Q: The target is the plasmid mobilization relaxosome protein MobC from Muribaculaceae.

Target sequence: MKVCTAEKFDLLTKAGQAGLTPTEYIRQSVAHSVVKERMTPELAEFRRDVCGMKNNLNQTAHVANRDGYAFAAQMNRELCARLDNALKHFGL

Starting minibinder: MEKFKEAAREFIDQGASPSAIAGALDQALAENNFKLFIAILAGFGAVLAERVEQGPEDPEEEERRYREEFSEENMKKILELFKELVQ

Modelled complex:
């Protein structure tokens, strides 16, 4: 497998910063790597939607808490909690 | 989508409690229904964003609604309507 020039430069830089040869750096990186399962298209789309909604909910929470708006603050807490639960449910 | 926001607004205006909405989200998650979960969350989230900009019209009535107990009937109504909307 050929490694492009940018990848080779990055490898040399990281190995040098760690005080290792490139071979030693690669060997250590492989030994500690965790192979992740590829995400399905549906789950990837859900994750993107969730990130956007989390940002919106955080902004709404800021305003509701600042103004002492009890109903909105409670509803926002319930939505945020369910958002977090969904992330855990799908291993995100 | 605007249809999810309008549906959520009607439920909130009719006094749907936070616990009923949370229950609907929990059920959608238990069914692994991504579209249903997103539709409910997005709809009620959009109404909340609108409400915080407007502020409370009647703080005492809103406090009473905040204390309302969970209603399985309201949870089921939410699920029924949103399931129809996502089809």
């Amino acid at each position: 497998m050929k490694v492009c020039t940018a990848e080779k430069f990055d490898l040399l830089t990281k190995a040098g910063q760690a005080g290792l040869t490139p071979t030693e750096y690669i060997r250590q990186s492989v030994a500690h790597s965790v192979v992740k399962e590829r995400m399905t298209p549906e789950l990837a789309e859900f994750r993107r939607d969730v990130c956007g909604m989390k940002n919106n909910l955080n902004q709404t929470a800021h305003v509701a808490n600042r103004d002492g708006y009890a109903f909105a603050a409670q509803m926002n807490r319930e939505l945020c909690a369910r958002l977090d639960n969904a992330l855990k449910h799908f291993g995100l | 989508m605007e249809k999810f926001k309008e549906a959520a607004r009607e439920f909130i205006d009719q006094g749907a409690s936070p616990s009923a909405i949370a229950g609907a989200l929990d059920q959608a998650l238990a069914e692994n229904n991504f579209k249903l979960f997103i539709a409910i969350l997005a709809g009620f989230g959009a109404v909340l964003a609108e409400r915080v900009e407007q502020g409370p019209e009647d703080p005492e009535e809103e406090e009473r609604r905040y204390r309302e107990e969970f209603s399985e009937e309201n949870m089921k109504k939410i699920l029924e309507l949103f399931k129809e909307l996502v089809q």

A: All structures and binding outcomes here are computed, not measured.

Q: The first mutant combines L25F, F34I and A49G. Binder L25 in helix 2 rests on target R82. In helix 3, F34 meets target E42, L43, F46 and F90, and A49 grazes target T60. How does binding change?

A: Predicted binding erodes sharply, so the starting design remains the parent. No reliable pose emerges. Glycine may loosen helix 3, but the three effects can't be separated.

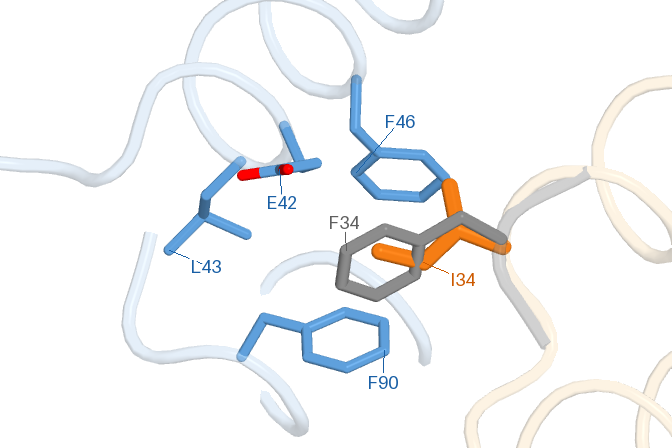
F34I is overlaid on the parent's pose, with the old side chain gray, the new one orange, and target E42, L43, F46 and F90 blue. Each close-up shows one of several predicted models, with close polar atoms joined by dashes; the discussion ignores those that don't recur across predictions.

Q: Binder loop residue A16 has no steady contact, and F44 in helix 3 brushes target L79. Would A16S with F44Y bind worse or better?

A: Far worse, by prediction, with no dependable placement. Burying tyrosine's hydroxyl near a leucine could be costly, though A16S may contribute.

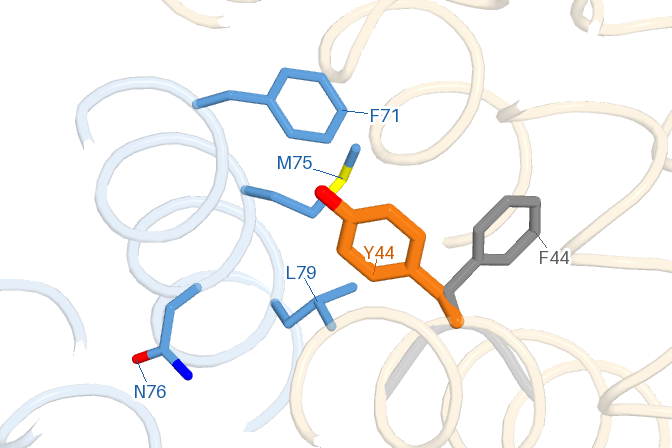
F44Y is overlaid on the parent's pose near target F71, M75, N76 and L79.

Q: In helix 2, L25 touches target R82, and L29 lies against target N85, A86, H89 and F90. Does binding rise after L25S and L29F?

A: No, it is predicted to fall. Binder S25 hardly reaches target R82, F29 lacks the target N85 contact, and binder N32 loses its hydrogen bond to target H89. Serine may be too small, or the ring an awkward fit.

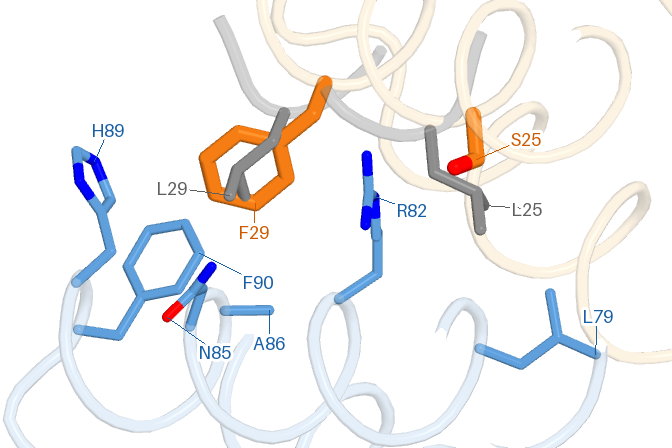
L29F and L25S appear with target R82, N85, A86, H89 and F90.

Q: In helix 3, F37 nestles among target F46, R82, L83 and A86, and R51 skims target Y69. Y66 in helix 4 meets target Q74. Do F37Y, R51K and Y66G weaken or strengthen the association?

A: They weaken it in the model, leaving the pose uncertain. A hydroxyl in a largely nonpolar pocket and a glycine in a helix are both plausible causes.

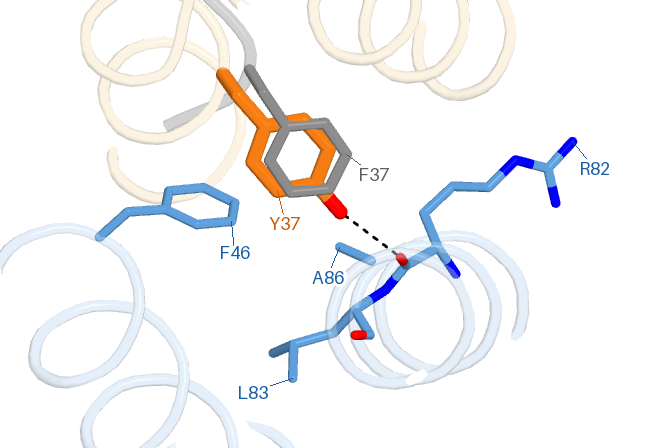
F37Y is shown with target F46, R82, L83 and A86.

Q: A42 in helix 3 grazes target M53, while E62 and Y66 in helix 4 touch target Y69 and Q74, respectively. What do A42M, E62V and Y66S do?

A: They erode predicted binding. M42 still only grazes target M53, V62 moves to target F71, and S66 scarcely reaches target F71 and Q74. Shorter side chains may loosen helix 4's hold.

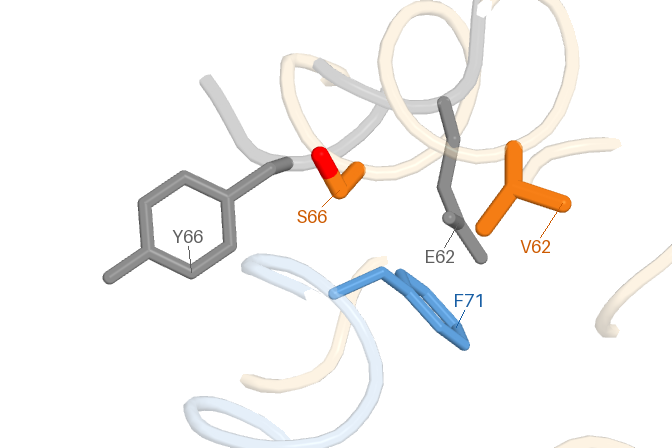
E62V and Y66S appear near target F71, with the parent overlaid on the mutant's pose.

Q: L41 in helix 3 contacts target M53, L79 and L83. L25 rests on target R82, and R51 skims target Y69. Would L25E, L41F and R51I make binding worse or better?

A: Much worse, the model suggests, and it settles on no clear pose. Phenylalanine may crowd its site, or glutamate may replace leucine's packing poorly despite the nearby positive charge.

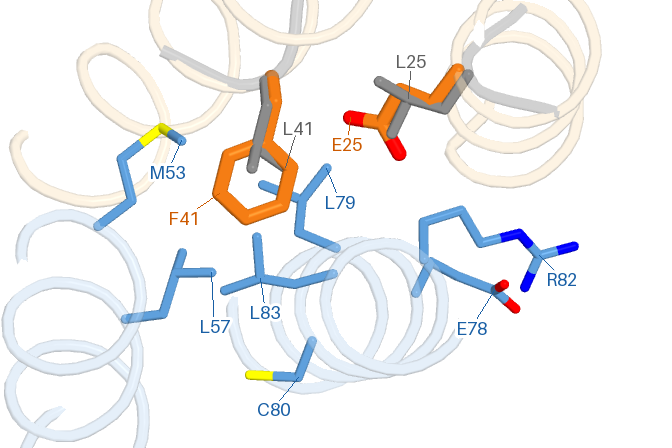
L41F and L25E are overlaid on the parent's pose near target M53, L79, R82 and L83.

Q: Binder F34 touches target E42, L43, F46 and F90. Does binding rise after F34R alone?

A: Yes, predicted binding rises greatly, and this mutant becomes the parent. R34 leaves target E42 but keeps the other three contacts. Binder L29 trades packing against target H89 for a backbone hydrogen bond, and E63 reaches target F71. Arginine's hydrocarbon stem probably preserves packing while its charge suits the acidic surroundings, though the contacts don't fully explain so large a gain.

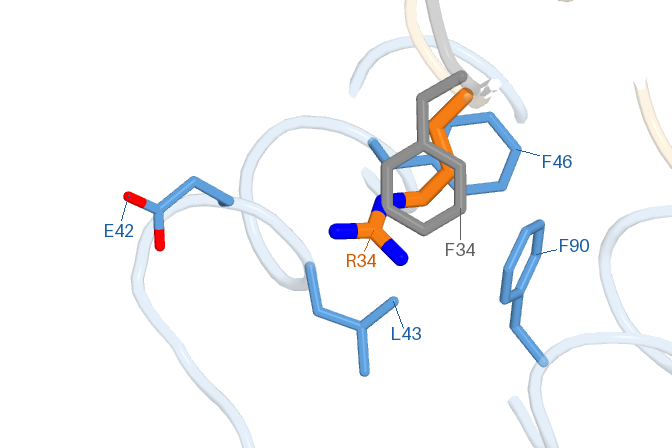
F34R is shown with target E42, L43, F46 and F90.

Q: Binder F37 sits among target F46, R82, L83 and A86. Does F37V weaken or strengthen the association?

A: It greatly weakens the modelled association. V37 retains only target F46, the binder shifts, and its E63 and Y66 lose target F71. Valine seems too short to span this pocket between target helices.

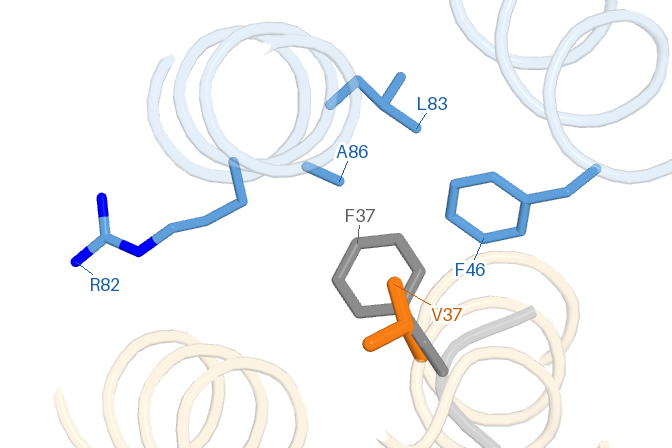
F37V is shown with target F46, R82, L83 and A86.

Q: D26 in helix 2 forms a salt bridge with target R82. How does D26Q change binding?

A: It severely erodes predicted binding, and no trustworthy pose remains. Glutamine can form hydrogen bonds but is neutral, which suggests that the charge pairing matters.

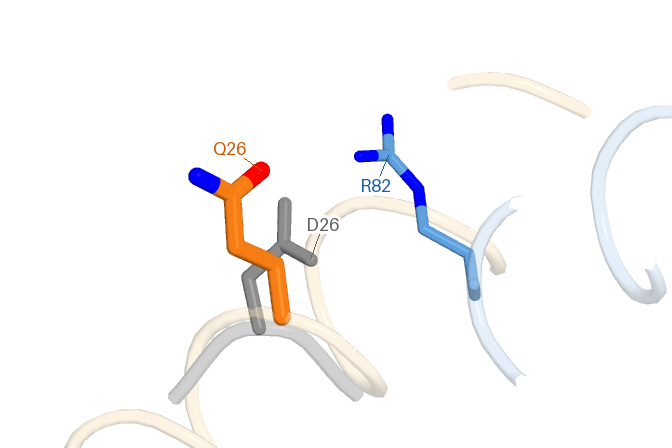
D26Q is shown with target R82.

Q: Binder L25 also leans on that arginine. Would L25Q make binding worse or better?

A: Far worse, as computed. Q25 has no steady contact and the pose moves, with L29 losing target N85 and F37 losing target R82 and L83. Leucine probably supplies a nonpolar surface for the arginine's stem.

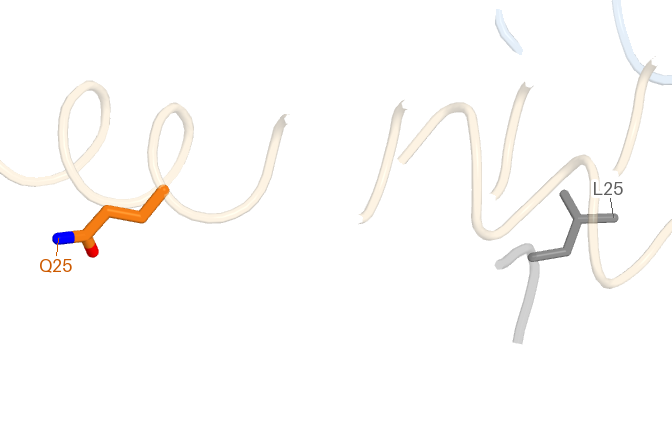
L25Q is shown with the parent overlaid on the mutant's pose.

Q: In helix 2, P18 touches target F71 and M75. L29 touches target N85 and A86, with a backbone hydrogen bond to H89. Does binding rise after P18I and L29I?

A: Yes, it rises in the prediction, and both swaps join the parent. I18 adds target Q74 and E78, while I29 keeps its contacts and adds packing against target H89. Broader coverage may outweigh binder I38 losing target M53, though neither swap can be credited alone.

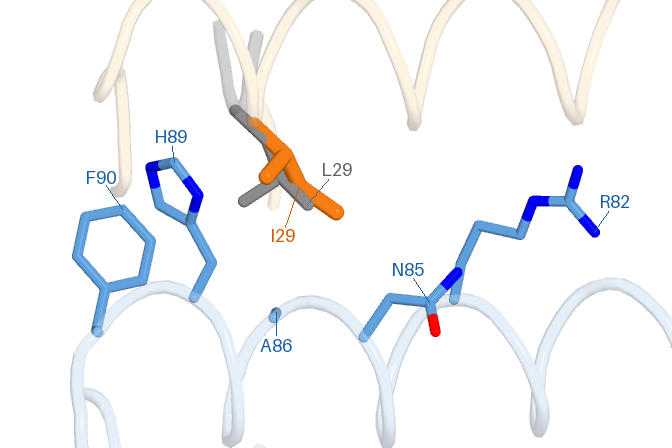
L29I is shown with target R82, N85, A86, H89 and F90.

Q: I12 in helix 1 touches target M75, R51 skims target Y69, and Y66 meets target Q74. Do I12L, R51M and Y66R weaken or strengthen the association?

A: They strengthen the predicted association, and all three carry forward. L12 keeps target M75, M51 settles against target Y69 and F71, and R66 lies along target A70 and F71 while hydrogen bonding to Q74. Binder P56 also gains target D67. The new side chains may wrap this aromatic patch better, but their separate shares are unknown.

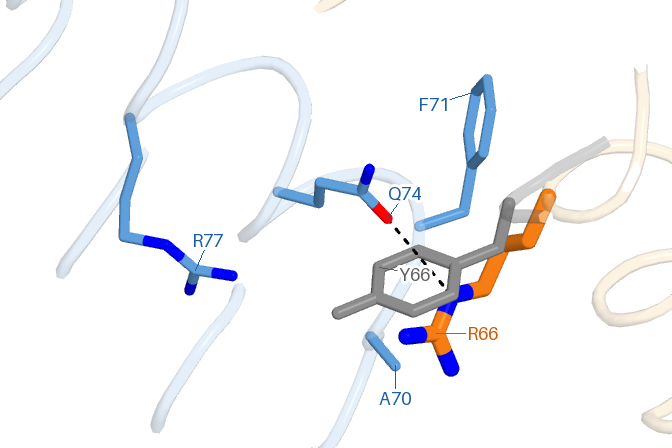
Y66R is shown with target A70, F71, Q74 and R77.

Q: Binder loop residue P56 rests against target D67 and Y69. What does P56E do?

A: It erodes modelled binding. E56 holds no steady contact, binder M51 and E62 lose target Y69, and R66 loses target A70, despite some gains elsewhere. Proline may brace the loop, and glutamate may be repelled by target D67.

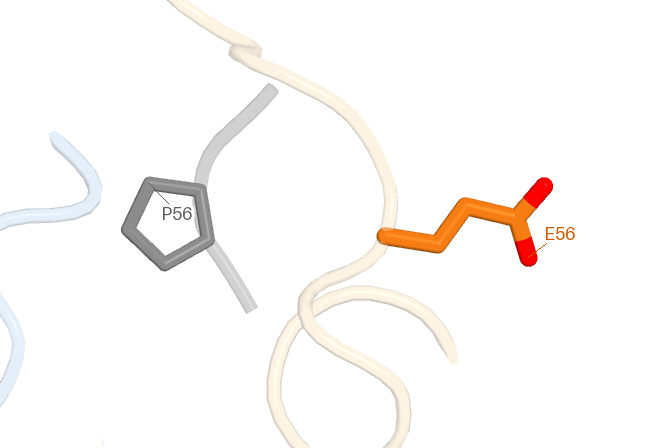
P56E is shown with the parent overlaid on the mutant's pose.

Q: I18 covers target F71, Q74, M75 and E78, and L25 meets target R82. Would I18W with L25P bind worse or better?

A: Far worse is the prediction, with no convincing pose. Proline likely disrupts helix 2, so tryptophan's own effect is unclear.

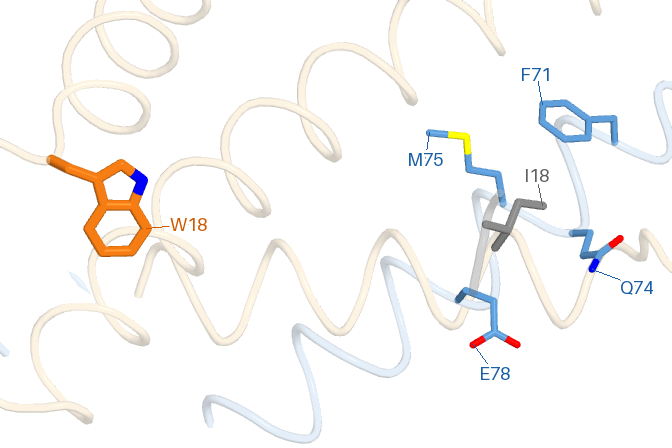
I18W is overlaid on the parent's pose near target F71, Q74, M75 and E78.

Q: D26 pairs with target R82, and M51 touches target Y69 and F71. R34 now forms a salt bridge with target E37, besides touching L43, F46 and F90. Does binding rise after D26E, R34L and M51I?

A: No, computed binding falls. E26 keeps its salt bridge and adds a hydrogen bond to target N85. L34 keeps the packing and adds target E42 but cannot pair with E37, while I51 only brushes the two target rings. Those losses probably outweigh the gains.

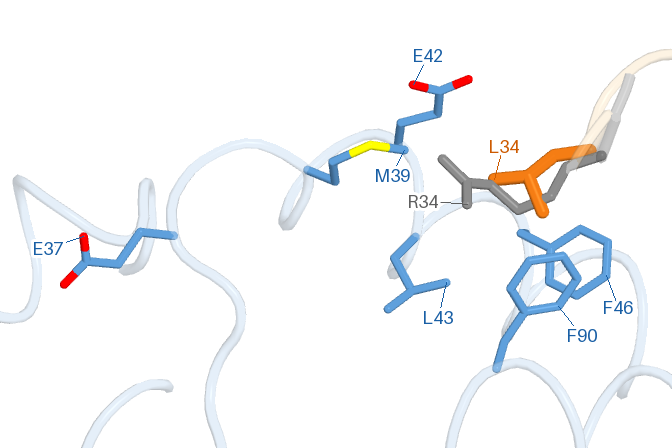
R34L is shown with target E37, E42, L43, F46 and F90.

Q: With R34 bridging to target E37 and touching target L43, F46 and F90, does R34F alone weaken or strengthen the association?

A: It weakens it in the model. F34 keeps the nonpolar contacts and adds target E42, but the salt bridge disappears. This supports the idea that arginine's charge adds something beyond packing.

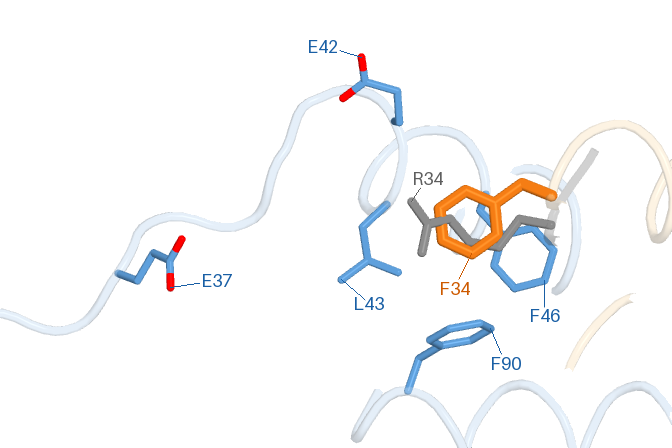
R34F is shown with target E37, E42, L43, F46 and F90.

Q: Which design comes out best?

A: The parent carrying I12L, P18I, L29I, F34R, R51M and Y66R. It is predicted to bind far better than the starting design, with a confidently modelled interface.

Final sequence: MEKFKEAAREFLDQGASISAIAGALDQAIAENNRKLFIAILAGFGAVLAEMVEQGPEDPEEEERRRREEFSEENMKKILELFKELVQ

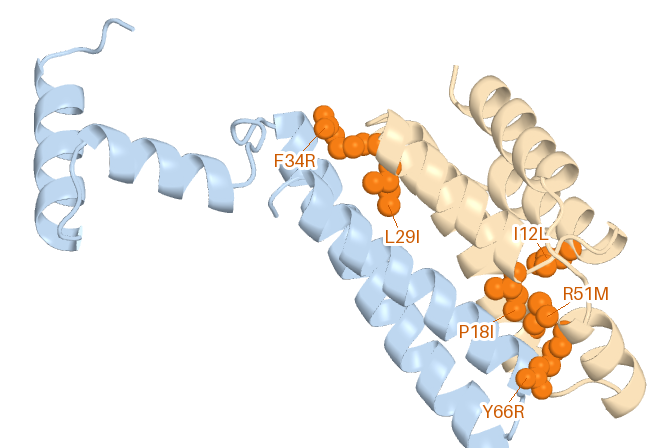
The final complex shows the target in pale blue and the binder in pale orange, with side chains that differ from the start as orange spheres.

Q: What does this target want from a binder?

A: The predictions favor three binder residues around target R82: a nonpolar L25, an acidic D26 for the salt bridge, and a large hydrophobic F37 that also reaches target F46, L83 and A86. At binder position 34 they favor arginine, which combines packing with a charge for target E37. Proline at 56 suits the loop beside target D67 and Y69. Single swaps support all five choices.

Grouped swaps give less direct support for isoleucines at binder positions 18 and 29, and for M51 and R66 around target F71. Binder L12, L41, L48 and V52 provide further nonpolar contact along the target helices.

The predictions argue against shrinking binder F37, neutralizing D26, making L25 polar, removing R34's charge or putting glutamate at 56. Introducing glycine or proline into the helices also looks risky, although those swaps appear only alongside others.